# Substitutions in a minibinder against a heptose bisphosphate phosphatase

The surface this binder covered was mostly loops, with a short helical stretch and a little strand, and it mixed exposed phenylalanines with arginines and aspartates. It belonged to D,D-heptose 1,7-bisphosphate phosphatase from a Vulcanimicrobiota bacterium, of which the sequence here may be one domain. All structures are models, so read every effect on binding as a prediction and not a measurement.

Target sequence: MSETARGKPAAFLDRDGTLMEDSGFVGDPRRVRVLDGVAPALIALADAGFARIVVTNQSGVARGFFGEPDVVIVNHALKDELAVRGAAVDAFYYCTHLQGCECRKPLPGLVLRAVAEHALDLRRSVMFGDRGGDIALAHNLGIPGILVNELPGYDGPPPLHRARSLREGVAFFLESVHA

Starting binder, 75 residues: QFKSNLSEEEAKEILELYLYSDDGGHAEMANALLKAGMSLDEIIEFVKEYGENVEEKYKPLADEMIKFLKEKKKQ

Folding the sequences together gives this model.
């Protein structure tokens, strides 16, 4: 493949606890609450040439808490709330399983599918997430992982950086790329 | 009651941060409560008591967490 055919890098983004409040197994679009600082972080990523790809585990489907159509509706509501704030994401990928799949994070299936479908340059890509499974996913892919939380008890592999918010994490990452 | 530096309400807040998480969060919950001074046995009993009072559909989440904690205890 020639370098002229190579796509843009991606920021892979967890949904719950990273873009919106994690109020627990969110299956109702009325519960979508965009976190403070998310909109300017997404805008900064777009301005820096990154595709913004959501990768999220939604085992509420396997558990019977809601259906797969509810995942789609909640993702759409999130997209609408971001648009009100002048921000966007480029695609959503989700896993509905508890086990027996290749897509439940930290397994790489969602990211690899996004890379193939959007012709992304994984080597220049980054993962942002609020839990150890997100950082483990980054490790499995050989890309940097930025942990975005203030939660106690972290028990995952070491992130490149731990930020209090997506805005802080994105600012850190973009500065490190341009230094 | 449990023997920790936390109030019962503070321990409940930590539990809820992880119980309703899709990532599981079992190890993180245990780490947080152990650092706050609860014993593993106290944590197991706390989750059992909490699970008796949640909505029926969420009871399996408490059961999964208890199973994890019991396996951790064997280590």
């Amino acid at each position: 493949m020639s370098e002229t055919a190579r796509g843009k890098p991606a920021a892979f983004l967890d949904r719950d606890g990273t873009l919106m409040e994690d109020s627990g197994f969110v299956g109702d679009p009325r519960r979508v609450r965009v976190l403070d600082g998310v909109a300017p972080a997404l805008i900064a990523l777009a301005d820096a040439g990154f595709a913004r790809i959501v990768v999220t585990n939604q085992s509420g489907v396997a558990r019977g808490f809601f259906g797969e159509p509810d995942v789609v509706i909640v993702n759409h509501a999130l997209k609408d709330e971001l648009a009100v704030r002048g921000a966007a994401v480029d695609a959503f990928y989700y896993c509905t399983h508890l086990q027996g799949c290749e897509c439940r994070k930290p397994l790489p299936g969602l990211v690899l599918r996004a890379v193939a479908e959007h012709a992304l340059d994984l080597r220049r890509s980054v993962m942002f997430g609020d839990r150890g499974g997100d950082i483990a996913l980054a490790h499995n892919l050989g890309i940097p992982g930025i942990l975005v939380n203030e939660l106690p008890g972290y028990d995952g592999p070491p992130p490149l950086h731990r930020a209090r918010s997506l805005r802080e994490g994105v600012a850190f990452f973009l500065e490190s790329v341009h230094a | 009651q449990f023997k920790s530096n936390l109030s019962e309400e503070e321990a409940k807040e930590i539990l809820e941060l992880y119980l309703y998480s899709d990532d599981g969060g079992h190890a993180e919950m245990a780490n947080a409560l152990l650092k706050a001074g609860m014993s593993l046995d106290e944590i197991i009993e706390f989750v059992k008591e909490y699970g008796e009072n949640v909505e029926e559909k969420y009871k399996p989440l408490a059961d999964e967490m208890i199973k994890f904690l019991k396996e951790k205890k064997k280590q």

In the starting model, a binder loop placed D22 against the target's F25, N57, Q58, S59 and R104. Helices 1 and 2 covered the target's R131 and its L151–D155 loop, while helix 4 lay against its F25, R63 and F65. Each candidate was built on and compared with the template, the best design up to that point. Substitutions always refer to the binder.

## Candidate 1: Y20Q and K57R

Introducing Y20Q and K57R gave a large decline in predicted binding. Loop residue Y20 had only grazed the target's D22, G24 and F25, and K57 in helix 4 had brushed the target's F65. The variant could not be placed reliably, and such light contacts did not explain why. The starting design remained the template.

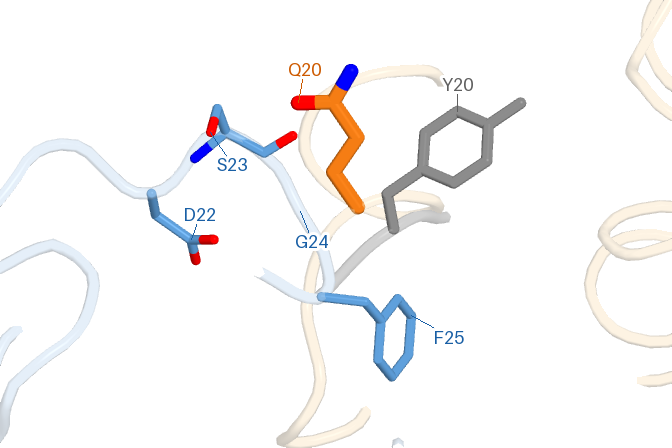
Y20Q near the target's D22, S23, G24 and F25, with the old side chain gray, the new one orange and target residues blue. Here and below, any dashes link polar atoms that lie close in one sampled model; the description keeps to bonds found in a majority of the models.

## Candidate 2: K3P and E42F

Once K3P and E42F were adopted, the binder was predicted to bind more tightly. Neither position, one in the N-terminal loop and one in helix 3, held a lasting contact with the target before or after. However, binder Y20 now rested on the target's F25, suggesting an indirect effect on how the binder sat. Both substitutions entered the template.

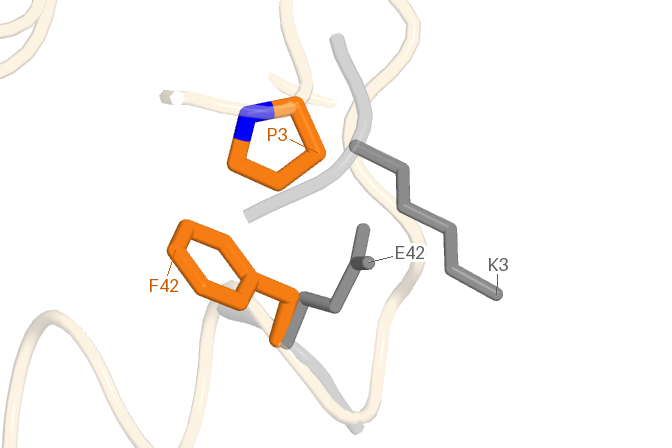
K3P and E42F, with no target residue close enough to be drawn.

## Candidate 3: F2Y and D22N

Following F2Y and D22N, predicted binding was sharply reduced. F2 had made no persistent target contact, whereas D22 had hydrogen-bonded to the target's Q58 and S59 and formed a salt bridge with its R104. Asparagine keeps aspartate's shape without its charge, but with no dependable model of the complex, neither substitution could be singled out. The template stood.

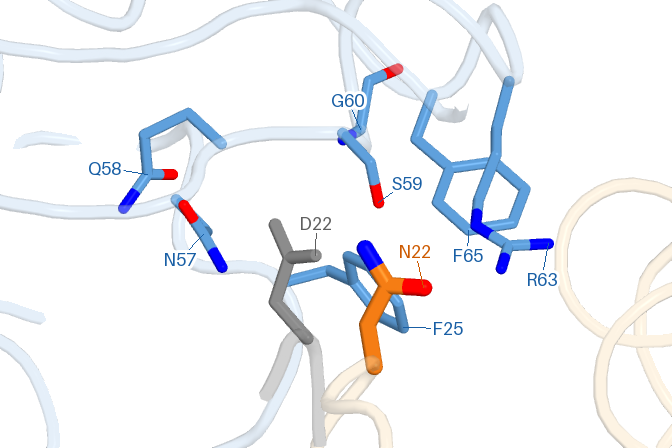
D22N laid onto the earlier design's pose, near the target's F25, N57, Q58, S59 and R63.

## Candidate 4: D22N and G24D

Pairing D22N with G24D brought a steep decline in predicted binding. Binder G24 had made no regular contact with the target, so the pair in effect moved a negative charge from a well-connected loop position to an unengaged one. The binding mode became uncertain, leaving the cause open, and the pair was dropped.

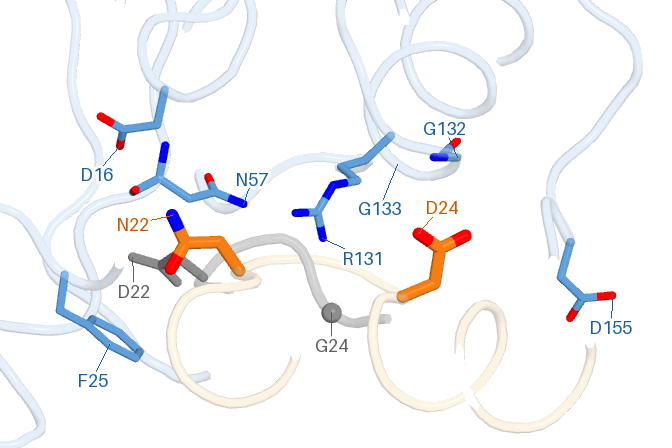
D22N and G24D laid onto the earlier design's pose, near the target's D16, F25, N57 and R131.

## Candidate 5: L19D, D23K and Y58F

With L19D, D23K and Y58F in place, the binder was predicted to bind far more loosely. Binder D23 had hydrogen-bonded to the target's N57 and leaned on its R131, despite the nearby target acids D14, D130 and D134. L19 had skimmed the target's F25, and Y58 had rested on its F65.

Lysine might seem suited to those acids, but it would also bring positive charge toward the target's R131, while aspartate is a poor replacement for leucine in a helix. No convincing placement emerged to test either idea, and the template was kept.

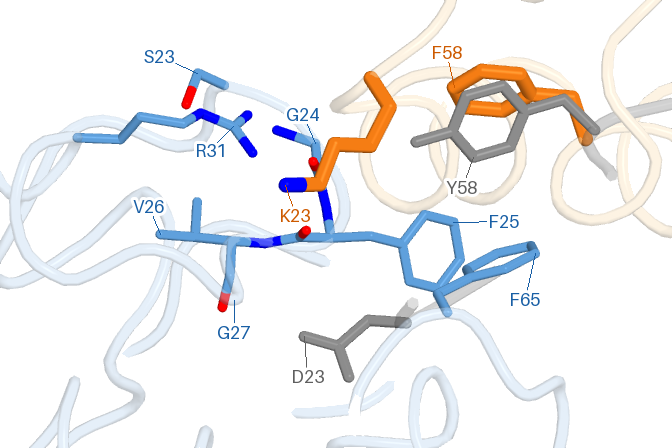
D23K and Y58F laid onto the earlier design's pose, near the target's G24, F25, R31 and F65.

## Candidate 6: L17I and K35D

Following L17I and K35D, predicted binding was enhanced. In helix 1, isoleucine lay against the target's L151 as leucine had, preserving a hydrophobic pairing. Position 35 in helix 2 stayed out of regular contact. A better fit or the altered surface charge may have helped, but the contacts did not account for the gain. Both substitutions were carried forward.

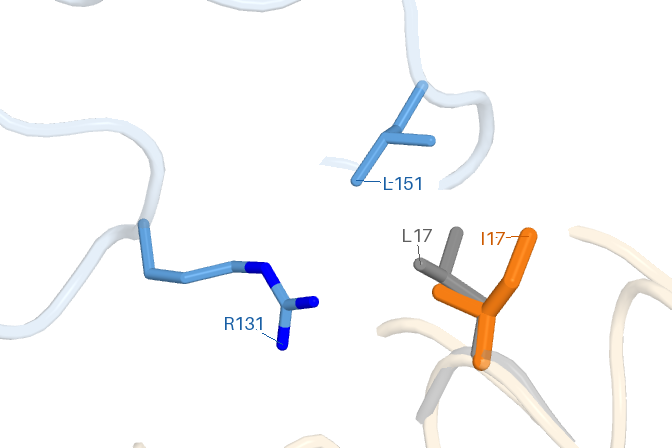
L17I beside the target's R131 and L151.

## Candidate 7: E28Q, K57Y and L61V

Introducing E28Q, K57Y and L61V produced a large decline in predicted binding. Q28 still touched the target's G153 and D155 but lost Y154. The shorter V61 kept the target's F65 but no longer reached F25 or R63. Binder Y20, A27 and N31 also lost contacts.

Y57 retained packing on the target's F65 and added a hydrogen bond to its backbone, which apparently could not offset the broader losses. The template was unchanged.

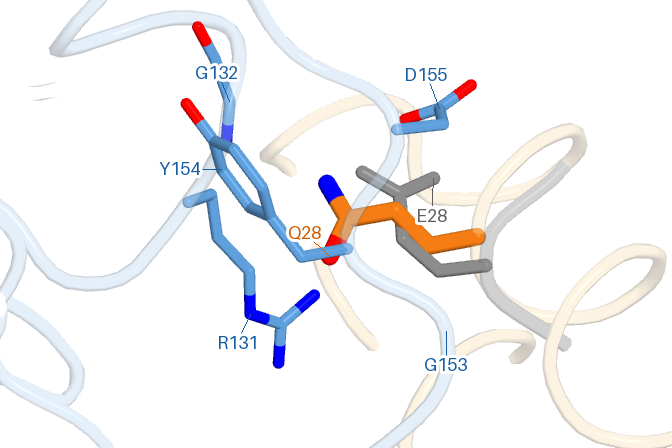
E28Q beside the target's R131, G153, Y154 and D155.

## Candidate 8: D22N and N31D

Once D22N and N31D were adopted, the binder was expected to bind much more loosely. N31 in helix 2 had hydrogen-bonded to the backbone of the target's G153. Aspartate lacks asparagine's donor group and could be repelled by the target's nearby D155. That remained a guess, since the variant had no trustworthy placement and carried both changes. It was set aside.

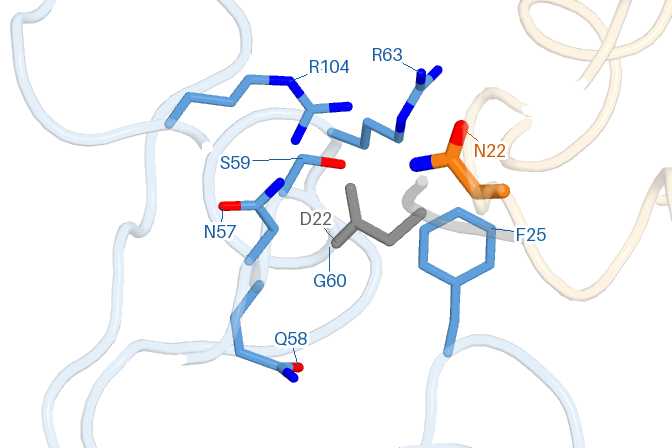
D22N laid onto the earlier design's pose, near the target's F25, N57, Q58, S59 and R104.

## Candidate 9: N31Y and E64K

Following N31Y and E64K, predicted binding was greatly reduced. A bulky ring replaced the small amide beside the target's G153, and a positive side chain replaced the helix 4 glutamate that had formed a salt bridge with the target's R63. Crowding and repulsion were both plausible, but the modeled complex was too uncertain to separate them. Neither change was kept.

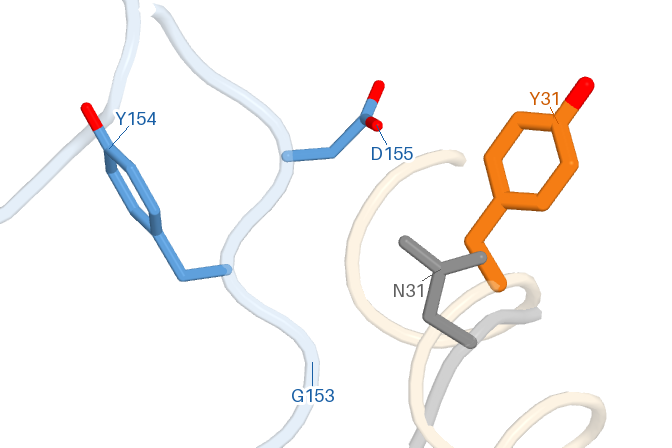
N31Y laid onto the earlier design's pose, near the target's G153, Y154 and D155.

## Candidate 10: Y18R and E28Y

Introducing Y18R and E28Y led to a severe decline in predicted binding. Y18 had lain against the target's R131 and L151 and hydrogen-bonded to its P152 backbone, while E28 had covered the target's G153–D155. Replacing the ring at position 18 with a positive charge next to a target arginine may have been costly, though no reliable arrangement was found to confirm it. The template stayed.

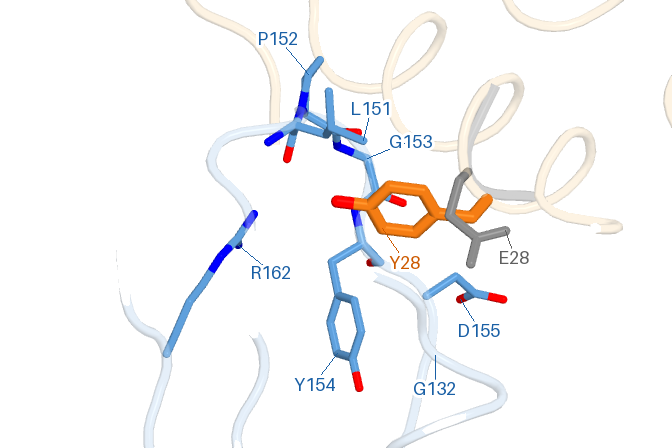
E28Y laid onto the earlier design's pose, near the target's L151, P152, G153, Y154 and D155.

## Candidate 11: D22F and A32M

With D22F and A32M adopted, the binder was predicted to bind far more loosely. Phenylalanine could not supply the side-chain hydrogen bonds D22 had made around the target's Q58 and S59. Methionine added bulk where A32 had sat against the target's P152. Either site may have been too confined, but the variant's position was unresolved and it was discarded.

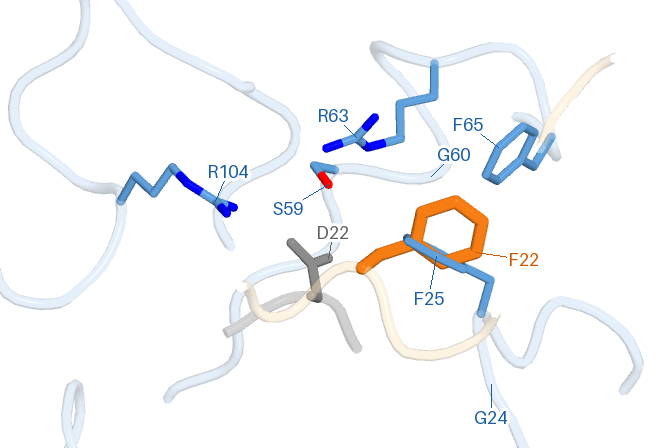
D22F laid onto the earlier design's pose, near the target's F25, S59, G60, R63 and R104.

## Candidate 12: N31A and Y58T

Following N31A and Y58T, predicted binding was strongly reduced. Alanine removed the amide that had bonded to the target's G153 backbone, and threonine removed the ring that had rested on its F65. Trimming both sides of the interface may have left too little to hold it, and no well-defined complex was obtained. The template was retained.

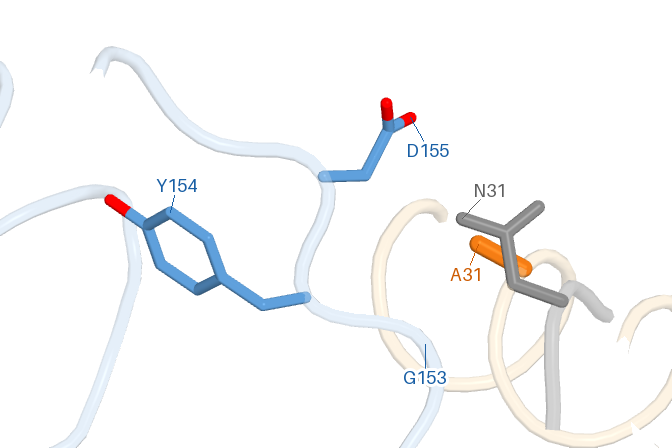
N31A near the target's G153, Y154 and D155.

## Candidate 13: L19Y and E28Y

Introducing L19Y and E28Y gave a decline in predicted binding. Y28 kept the contacts with the target's G153–D155, and added packing on its R131 and a hydrogen bond to its G132 backbone. Meanwhile, position 19 lost its faint touch on the target's F25, and binder K57 came off the target's F65.

Tyrosine could evidently fit at position 28, hinting that Y18R was the more disruptive change in candidate 10. Its extra contacts still did not yield a better design, and the template stood.

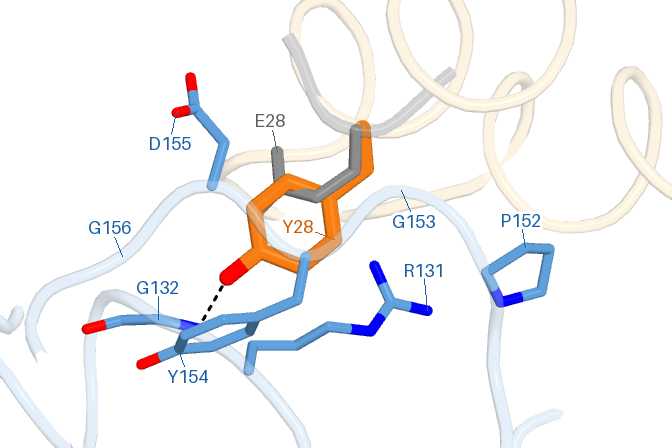
E28Y beside the target's R131, G132, G153, Y154 and D155.

## Candidate 14: I17R, G24D and Y58F

Once I17R, G24D and Y58F were adopted, the binder was predicted to bind about as before. R17 kept contact with the target's L151 and formed salt bridges with the target's D22 and D130, but came close to its like-charged R131. Binder D24 formed salt bridges with the target's R63 and R104, and F58 rested on the target's F65 as tyrosine had.

Repulsion and the cost of stripping water from charged groups may have canceled the new attractions. G24D and Y58F were tolerated in this combination, but the template was not replaced.

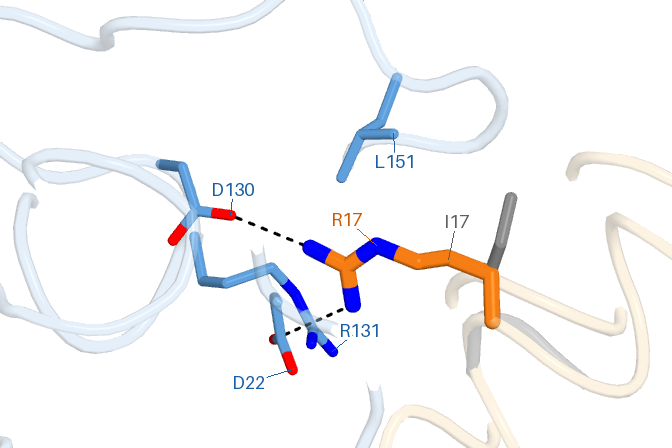
I17R beside the target's D22, D130, R131 and L151.

## Candidate 15: K12E, D22N and A62V

Following K12E, D22N and A62V, predicted binding was enhanced. Positions 12 and 62 made no lasting target contact before or after. N22 gave up the salt bridge with the target's R104 but kept a backbone hydrogen bond to it, stayed against the target's F25 and N57, and hydrogen-bonded to its Q58, S59 and G60.

Binder G24 gained a backbone hydrogen bond to the target's R131, while binder D23 came off that arginine and away from the target's like-charged D134. The loop may thus have settled more favorably. D22N had also appeared in three much poorer candidates, so its effect seemed to depend on the accompanying residues, and it could not take sole credit. All three substitutions joined the template.

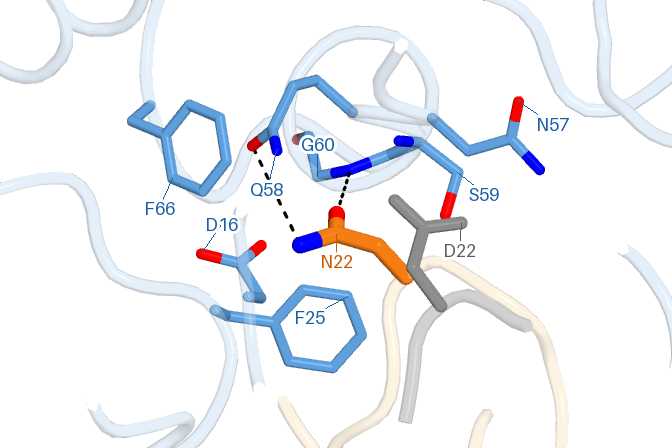
D22N beside the target's F25, N57, Q58, S59 and G60.

## Candidate 16: K57E and L61F

Introducing K57E and L61F brought a large decline in predicted binding. E57 only grazed the target's F65, on which lysine had packed. F61 kept the target's F25 and R63 but lost F65. Weaker coverage of that exposed ring was a likely cause, and the template was kept.

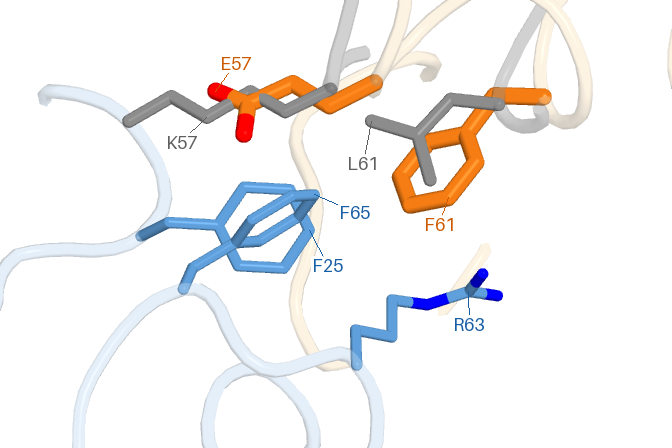
L61F and K57E beside the target's F25, R63 and F65.

## The resulting design

Candidate 15 was the best overall, carrying K3P, K12E, L17I, D22N, K35D, E42F and A62V. It was predicted to bind far better than the starting design, with a confidently modeled interface.

Final binder: QFPSNLSEEEAEEILEIYLYSNDGGHAEMANALLDAGMSLDFIIEFVKEYGENVEEKYKPLVDEMIKFLKEKKKQ

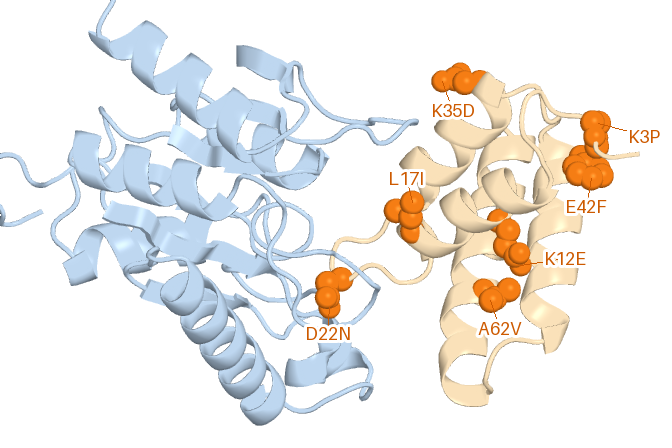
The whole final complex, with the target pale blue, the binder pale orange and side chains that differ from the start as orange spheres.

## What the predictions favored

At the center, the predictions favored a compact polar side chain at binder position 22, aspartate or in some combinations asparagine, hydrogen-bonding around the target's Q58 and S59. Nearby, binder Y20 covered the target's F25, and binder S21 and G24 bonded to its R131.

Along the target's L151–D155 loop, the favored binder residues were hydrophobic I17, aromatic Y18, E28 paired with the target's R131, N31's amide on the target backbone, and small A32. In helix 4, L61 spanned the target's F25, R63 and F65, a reach neither valine nor phenylalanine matched. K57 and an aromatic at position 58 also covered the target's F65, while E64 paired with its R63.

Because substitutions always came in groups, these preferences were inferences. The predictions argued against bulk at positions 22 and 32, replacing N31, positive charge at 18, 23 or 64, and uncovering the target's F65. They favored conservative interface changes combined with substitutions outside it, while extra salt bridges or hydrogen bonds did not guarantee a gain.